# Editing a minibinder against a DUF2004 protein

The target is a DUF2004 domain-containing protein from Streptosporangium.

Target sequence: MPEVTIVTLMEQLAFASTTLVTFKDRTYRWVDVKHFRVTTRQDDEPLLTALLTHQLYRDDYLGSDPRKENGPVHGPYRLDALSAASFEEVDQETACATIRTWAGRYADLPETVAHDLEAEVYPLIRAATSRYRLRDLDEAARDDDLGWILGEFHELVLIDRNEDSLTVVVASDD

Starting binder: SRETRLERFLREEGQRWTAEDISPKRLFYVIMSWLRDNGYGYYDRYSDEIRDEVFRMADEGYSNEEIFDYLLDLARR

Structure prediction before any mutation:
């Protein structure tokens, strides 16, 4: 029975690659970019739901072994506190401003980091056909153990229907 | 004598976790998680107090290596 049952399952999001931009300026800031290929014709909400259940979305962003049972989390949040409704659709200007405001928060952005963001992040935001931002969730959504280690946590989900891609951008600091 | 699991962790991971680009928060998390996983879970009940001390050491300008040594000294007690 197992092979026939497994063959009928479809992976709606197939992981493709990841990129990490680090600020290396003692602010301990970074931008993680996960690229997925969209393999099915689904509306945005089902794709967000598929993302929330994807094994690679289960990531504490701390470099921990993902096989450990620290409780299922995404960054500072328990996965069971997240749903498609946790995301709000935003326009291109708002999505870019989310990253730009965070990146400039403490000081002028180093030229090398500004270059890396323009090469690795902003083109993805501009190319997306729909853009979602993770809402600023309540403290009750945070994991008891892991929920306070990261500082700010800004997440965009970028869907590009022209390229059949979904990209998760997380801008955060330790 | 034989190398302990703690001594092996120090030898294999110490350079990684004391590198200058590792935040004190990340260093605290990694070491406390390792202690919990390796039979040193007694210190979980003091984790808030240990966290506060690590952050004070970072604010006072202690290096990640010095903070790492503090955390490992707790494990040896």
């Amino acid at each position: 029975m197992p092979e026939v049952t497994i063959v009928t399952l479809m992976e709606q999001l197939a992981f493709a690659s990841t990129t990490l931009v680090t600020f290396k300026d003692r602010t301990y800031r970074w931008v993680d970019v996960k690229h997925f290929r969209v393999t099915t014709r689904q509306d945005d909400e089902p794709l967000l739901t598929a993302l929330l259940t994807h094994q690679l979305y289960r990531d504490d962003y701390l470099g921990s072994d993902p096989r450990k049972e620290n409780g299922p989390v995404h960054g500072p949040y328990r996965l069971d506190a997240l749903s498609a409704a946790s995301f709000e659709e935003v326009d291109q200007e708002t999505a870019c401003a989310t990253i730009r405001t965070w990146a400039g928060r403490y000081a002028d952005l180093p030229e090398t980091v500004a270059h890396d963001l323009e090469a690795e992040v902003y083109p993805l935001i501009r190319a997306a056909t729909s853009r979602y931002r993770l809402r600023d969730l309540d403290e009750a959504a945070r994991d008891d153990d892991l929920g306070w280690i990261l500082g700010e946590f800004h997440e965009l989900v970028l869907i590009d229907r022209n390229e059949d891609s979904l990209t998760v951008v997380v801008a955060s600091d330790d | 004598s034989r190398e302990t699991r703690l001594e092996r962790f120090l030898r294999e991971e110490g350079q990684r976790w004391t590198a200058e680009d590792i935040s004190p928060k990340r260093l605290f998390y990694v070491i406390m998680s390792w202690l919990r996983d390796n039979g040193y879970g007694y210190y979980d009940r003091y984790s808030d107090e240990i966290r506060d001390e690590v952050f004070r050491m970072a604010d006072e300008g202690y290096s990640n290596e010095e903070i790492f040594d503090y955390l490992l000294d707790l494990a040896r007690r």

All structures and effects described here are a model's predictions, plausible but unverified by measurement.

Step 1. Together, S47→K and R51→K probably leave the binder holding the target more tightly. The starting design has no reliable placement, but now its third helix anchors at two points: K47 forms a salt bridge with target D145, and K51 rests against target W148. Lysine plausibly suits both, offering a positive tip to an acid and a nonpolar stem to a ring. Neither edit can take sole credit, and the pair becomes the current lead.

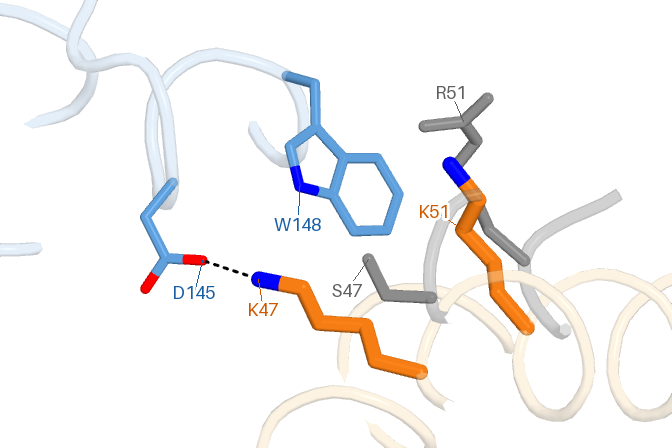
S47→K and R51→K beside target D145 and W148, with old side chains in gray, new ones in orange and target residues in blue. Each close-up shows one of several predicted models, with close polar atoms joined by dashes; the text goes by what most predictions agree on, which may be fewer bonds.

Step 2. For F28→I, the computed verdict is detrimental. In the binder's second helix, F28 leans on target W148, and with isoleucine the model cannot settle on a bound arrangement. A branched side chain may be a poor substitute for a flat ring against tryptophan. F28 stays.

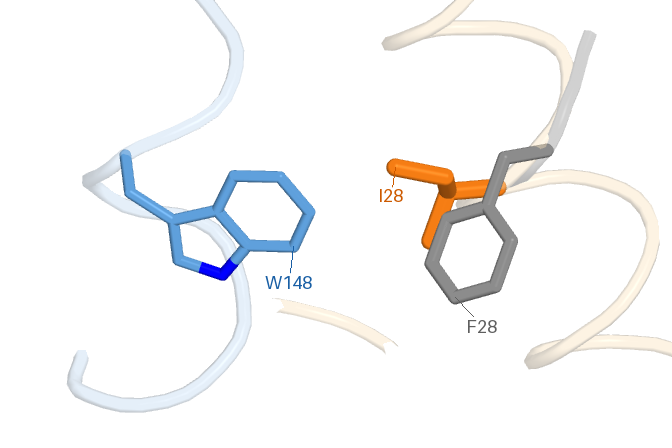
F28→I next to target W148.

Step 3. The variant with E20→I, S23→I and P24→W is modelled as a badly compromised binder. In the current lead, E20 grazes target Y28, S23 and P24 sit against it, and S23 hydrogen-bonds to target D174. The variant has no dependable placement and is dropped. Losing the hydroxyl and crowding a snug spot could each contribute.

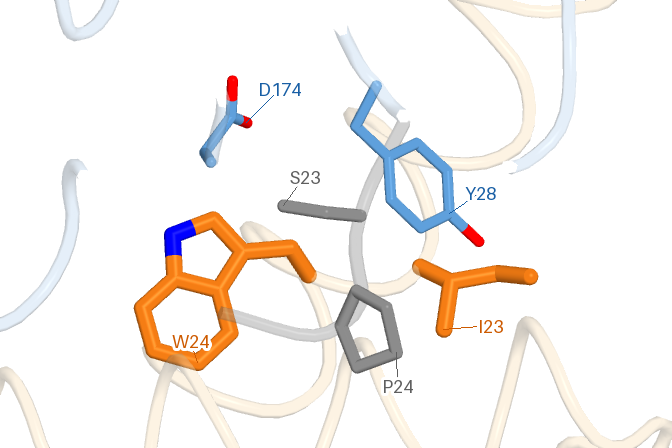
S23→I and P24→W, overlaid on the current lead's pose, near target Y28 and D174.

Step 4. E20→Y, R26→L and Y29→L are expected to loosen binding. Binder R26 normally pairs with target D174 and hydrogen-bonds to the backbone of target Y61 and L62. Binder Y29 hydrogen-bonds to target D60 while nestling among target L62, L146 and I149. Leucine can make none of these polar links, which may be why no convincing complex emerges. The edits are discarded.

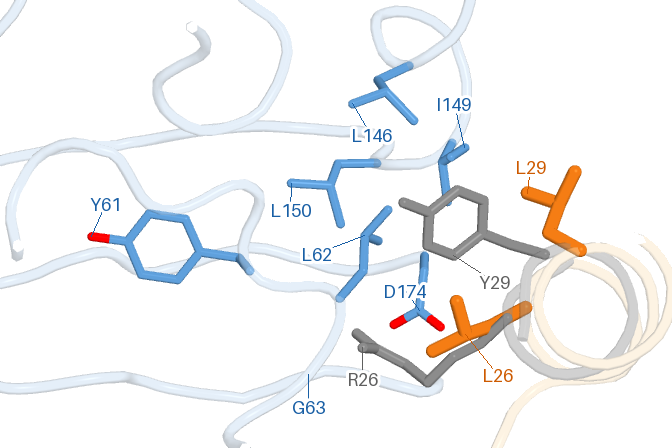
R26→L and Y29→L among target Y61, L62, G63, L146, I149, L150 and D174.

Step 5. On R16→V, R26→M and F28→S, the model's verdict is unfavorable, although this variant still docks. V16 adds contact with target L20 and a backbone hydrogen bond to target G63. However, M26 touches target L62 and D174 without arginine's polar bonds, and S28 lets go of target W148. Binder Y29 also loses its bond to target D60, and binder F55 its contact with W148. The losses apparently outweigh the gains, and the current lead stands.

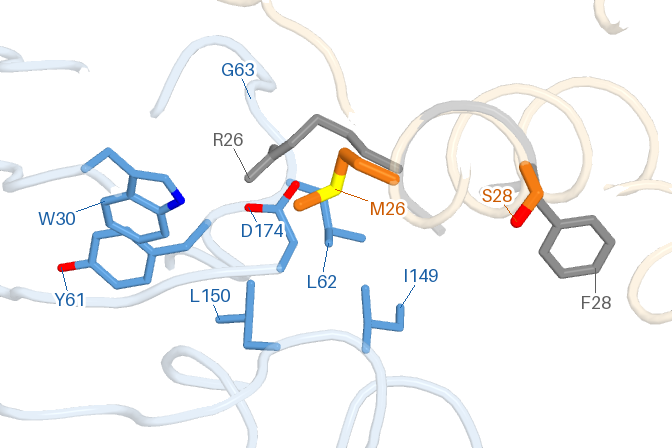
R26→M and F28→S with target residues including W30, Y61, L62 and D174.

Step 6. With S23→R, Y29→L and K51→F, the design behaves as a much poorer binder in the prediction. It loses its defined position and is set aside. The edits remove the hydroxyls that bond to target D174 and D60, plus the lysine lying on target W148, and any of these could matter.

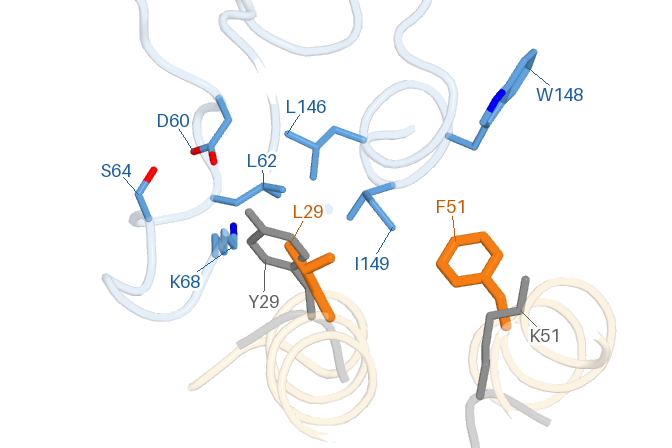
Y29→L and K51→F with target residues including D60, L62, L146 and W148.

Step 7. D21→E, K25→E and F28→N leave the binder with a far weaker predicted grip. Binder D21 had a salt bridge to target K24, binder K25 lay against target W148, I149 and D174, and binder F28 shared W148. No clear pose survives, perhaps because E25 brings negative charge toward D174 just as the F28 ring disappears. None of the edits is kept.

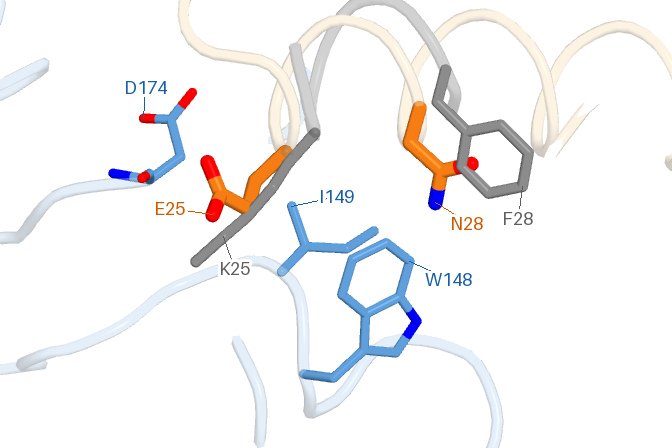
K25→E and F28→N, overlaid on the current lead's pose, near target W148, I149 and D174.

Step 8. E20→L alone is computed to be strongly detrimental. This binder loop glutamate only brushes target Y28, yet the leucine variant cannot be placed with any certainty. The contacts do not explain so large an effect. E20 remains.

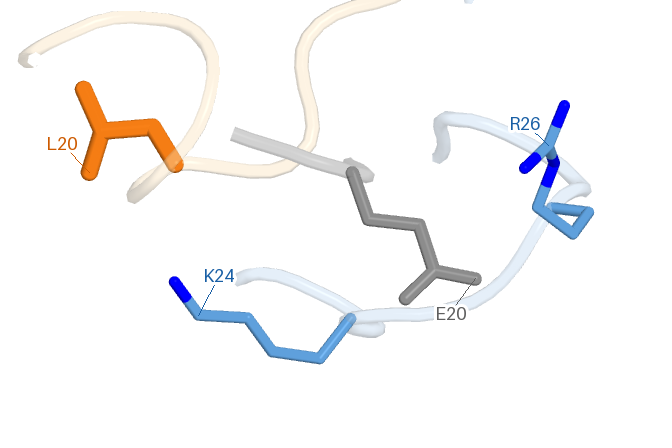
E20→L, overlaid on the current lead's pose, near target K24 and target R26.

Step 9. The D21→E, S23→E and K51→R variant comes out of the model as a severely compromised binder. The original residues engage target K24, Y28, D174 and W148, whereas the variant finds no reliable fit and is dropped. Two edits preserve charge, so suspicion falls on S23→E, which puts an acid beside target D174, though its effect is not isolated.

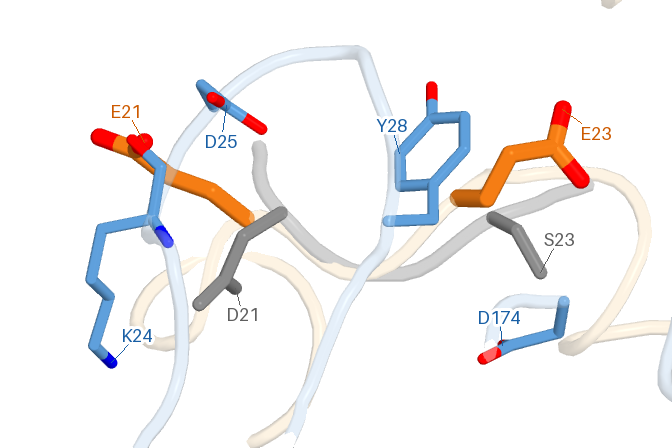
S23→E and D21→E, overlaid on the current lead's pose, near target K24, D25, Y28 and D174.

Step 10. F28→L is predicted to make binding less tight. As with isoleucine, replacing the ring that meets target W148 leaves the docking uncertain. Hydrophobicity alone seems insufficient here, and phenylalanine stays.

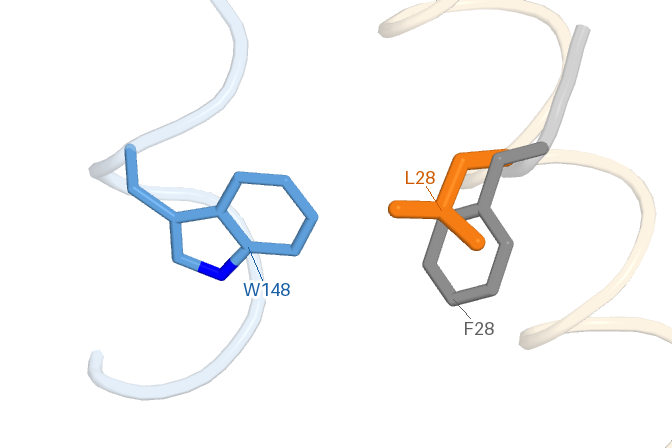
F28→L next to target W148.

Step 11. For R26→K, F28→Y and K47→R, the modelled verdict is very harmful. The old residues hold target D174, W148 and D145 respectively, and despite the conservative swaps, no trustworthy pose remains. Lysine may fail to reproduce arginine's several hydrogen bonds, or tyrosine's hydroxyl may fit poorly. The current lead is unchanged.

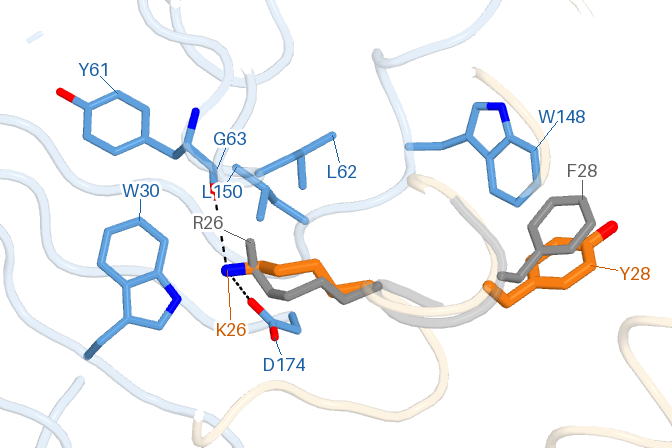
R26→K and F28→Y with target residues including Y61, L62, W148 and D174.

Step 12. Variant W17→R behaves as a greatly improved binder in the model. The binder's loop tryptophan only skimmed target L62 and G63, while arginine lies against W30 on a target strand. Next door, binder R16 gains contact with target L20 and a salt bridge to target D32. Arginine's flat, positive end often favors aromatic rings, which may help seat this loop. The variant becomes the current lead.

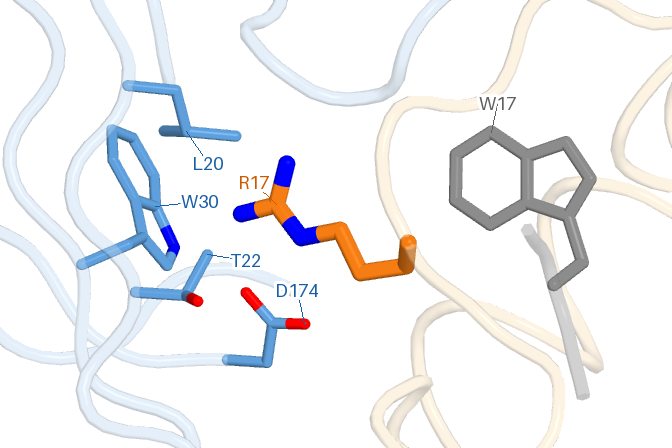
W17→R, with the old binder overlaid on the new pose, near target L20, T22, W30 and D174.

Step 13. Y29→R probably leaves predicted binding about as tight as before. Arginine keeps the contacts with target L146 and I149 but gives up target L62 and the hydrogen bonds to target D60 and S64. Binder K25 meanwhile picks up target W148. Those hydrogen bonds appear dispensable in this setting, but the edit is not carried forward.

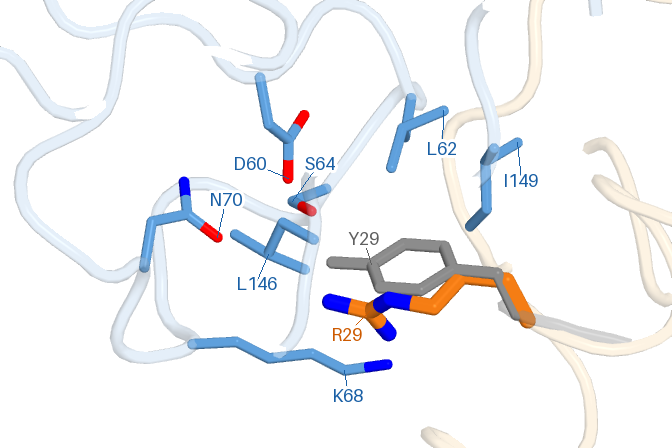
Y29→R with target residues including D60, L62, S64, L146 and I149.

Step 14. Y29→W, K51→R and F55→M earn a computed verdict of beneficial. W29 loses the bond to target D60, keeps the one to target S64, and adds target N70 and D145 to its contacts with L62, L146 and I149. R51 rests on target W148 as lysine did, while M55 gives up that contact and binder K25 gains it. The broader ring at position 29 is a plausible, unproven source of the gain. All three edits enter the current lead.

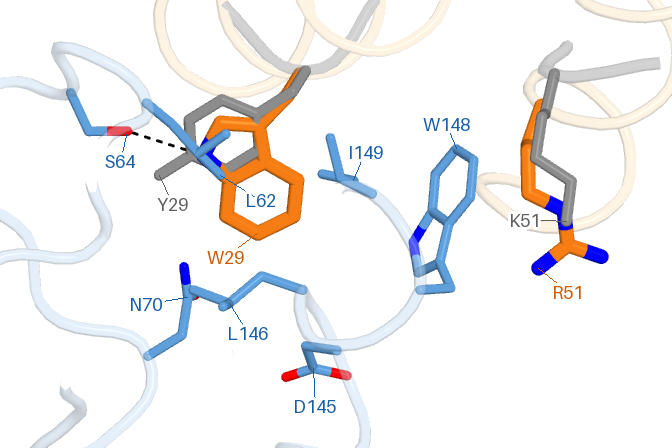
Y29→W and K51→R among target L62, S64, N70, D145, L146, W148 and I149.

Step 15. The Q15→F, W29→Y and K47→A variant is modelled as roughly equivalent to the current lead. F15 trades a hydrogen bond to the backbone of target L62 for packing against target G63 and S64. Y29 recovers the bond to target D60, A47 forfeits the salt bridge to target D145, and binder D21 loses its bridge to target K24. New contacts, including binder R17 on target T22, may offset the losses. The edits are not adopted.

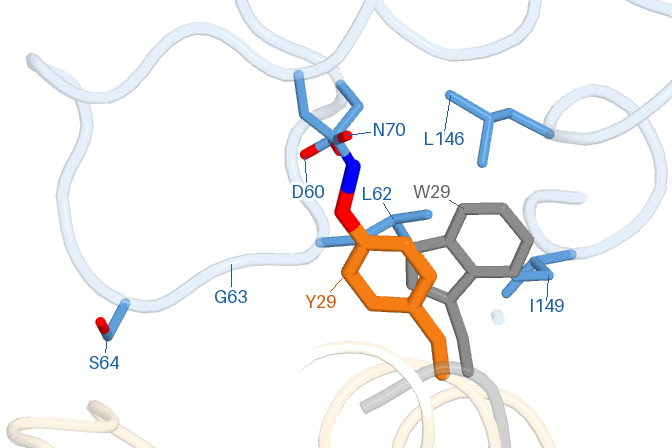
W29→Y with target residues including D60, L62, S64, N70 and L146.

Step 16. With E20→R, the binder is expected to hold on about as tightly. Neither side chain makes lasting contact with the target, which fits the result, although binder W29 slips away from target N70. The current lead is retained.

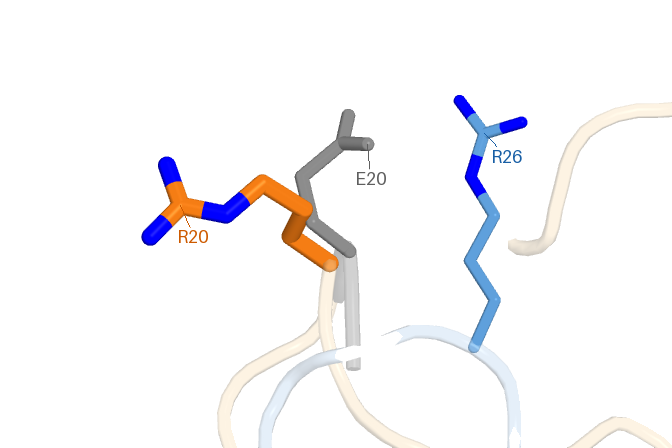
E20→R near target R26.

The best design overall comes from step 14. It carries W17→R, Y29→W, S47→K and F55→M, with position 51 back to arginine. It ranks far above the start and has a confidently predicted interface.

Final binder: SRETRLERFLREEGQRRTAEDISPKRLFWVIMSWLRDNGYGYYDRYKDEIRDEVMRMADEGYSNEEIFDYLLDLARR

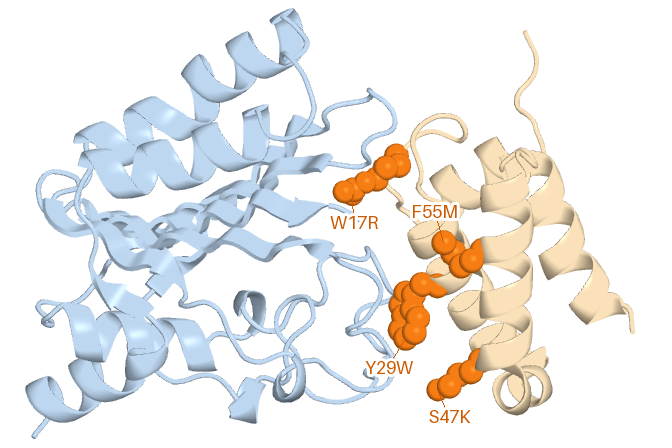
The final complex, with the target in pale blue, the binder in pale orange and side chains that differ from the start as orange spheres.

The predictions favor a binder whose second helix covers the target's hydrophobic loop residues. That means phenylalanine at 28 against target W148, supported by the long side chains of binder K25 and R51, and a large residue at 29, tryptophan in the best design, against target L146 and I149. Arginine at 26 ties target D174 to the backbone of target Y61 and L62. In the preceding binder loop, arginines at 16 and 17 reach target D32 and W30, while compact S23 and P24 fit against target Y28. Salt bridges from binder D21 and K47 look more negotiable.

The same predictions argue against aliphatic replacements for binder F28 and against leucine at 20. On the weaker evidence of combined edits, they also disfavor replacing binder R26, adding bulk at 23 or 24, and placing acids near target D174.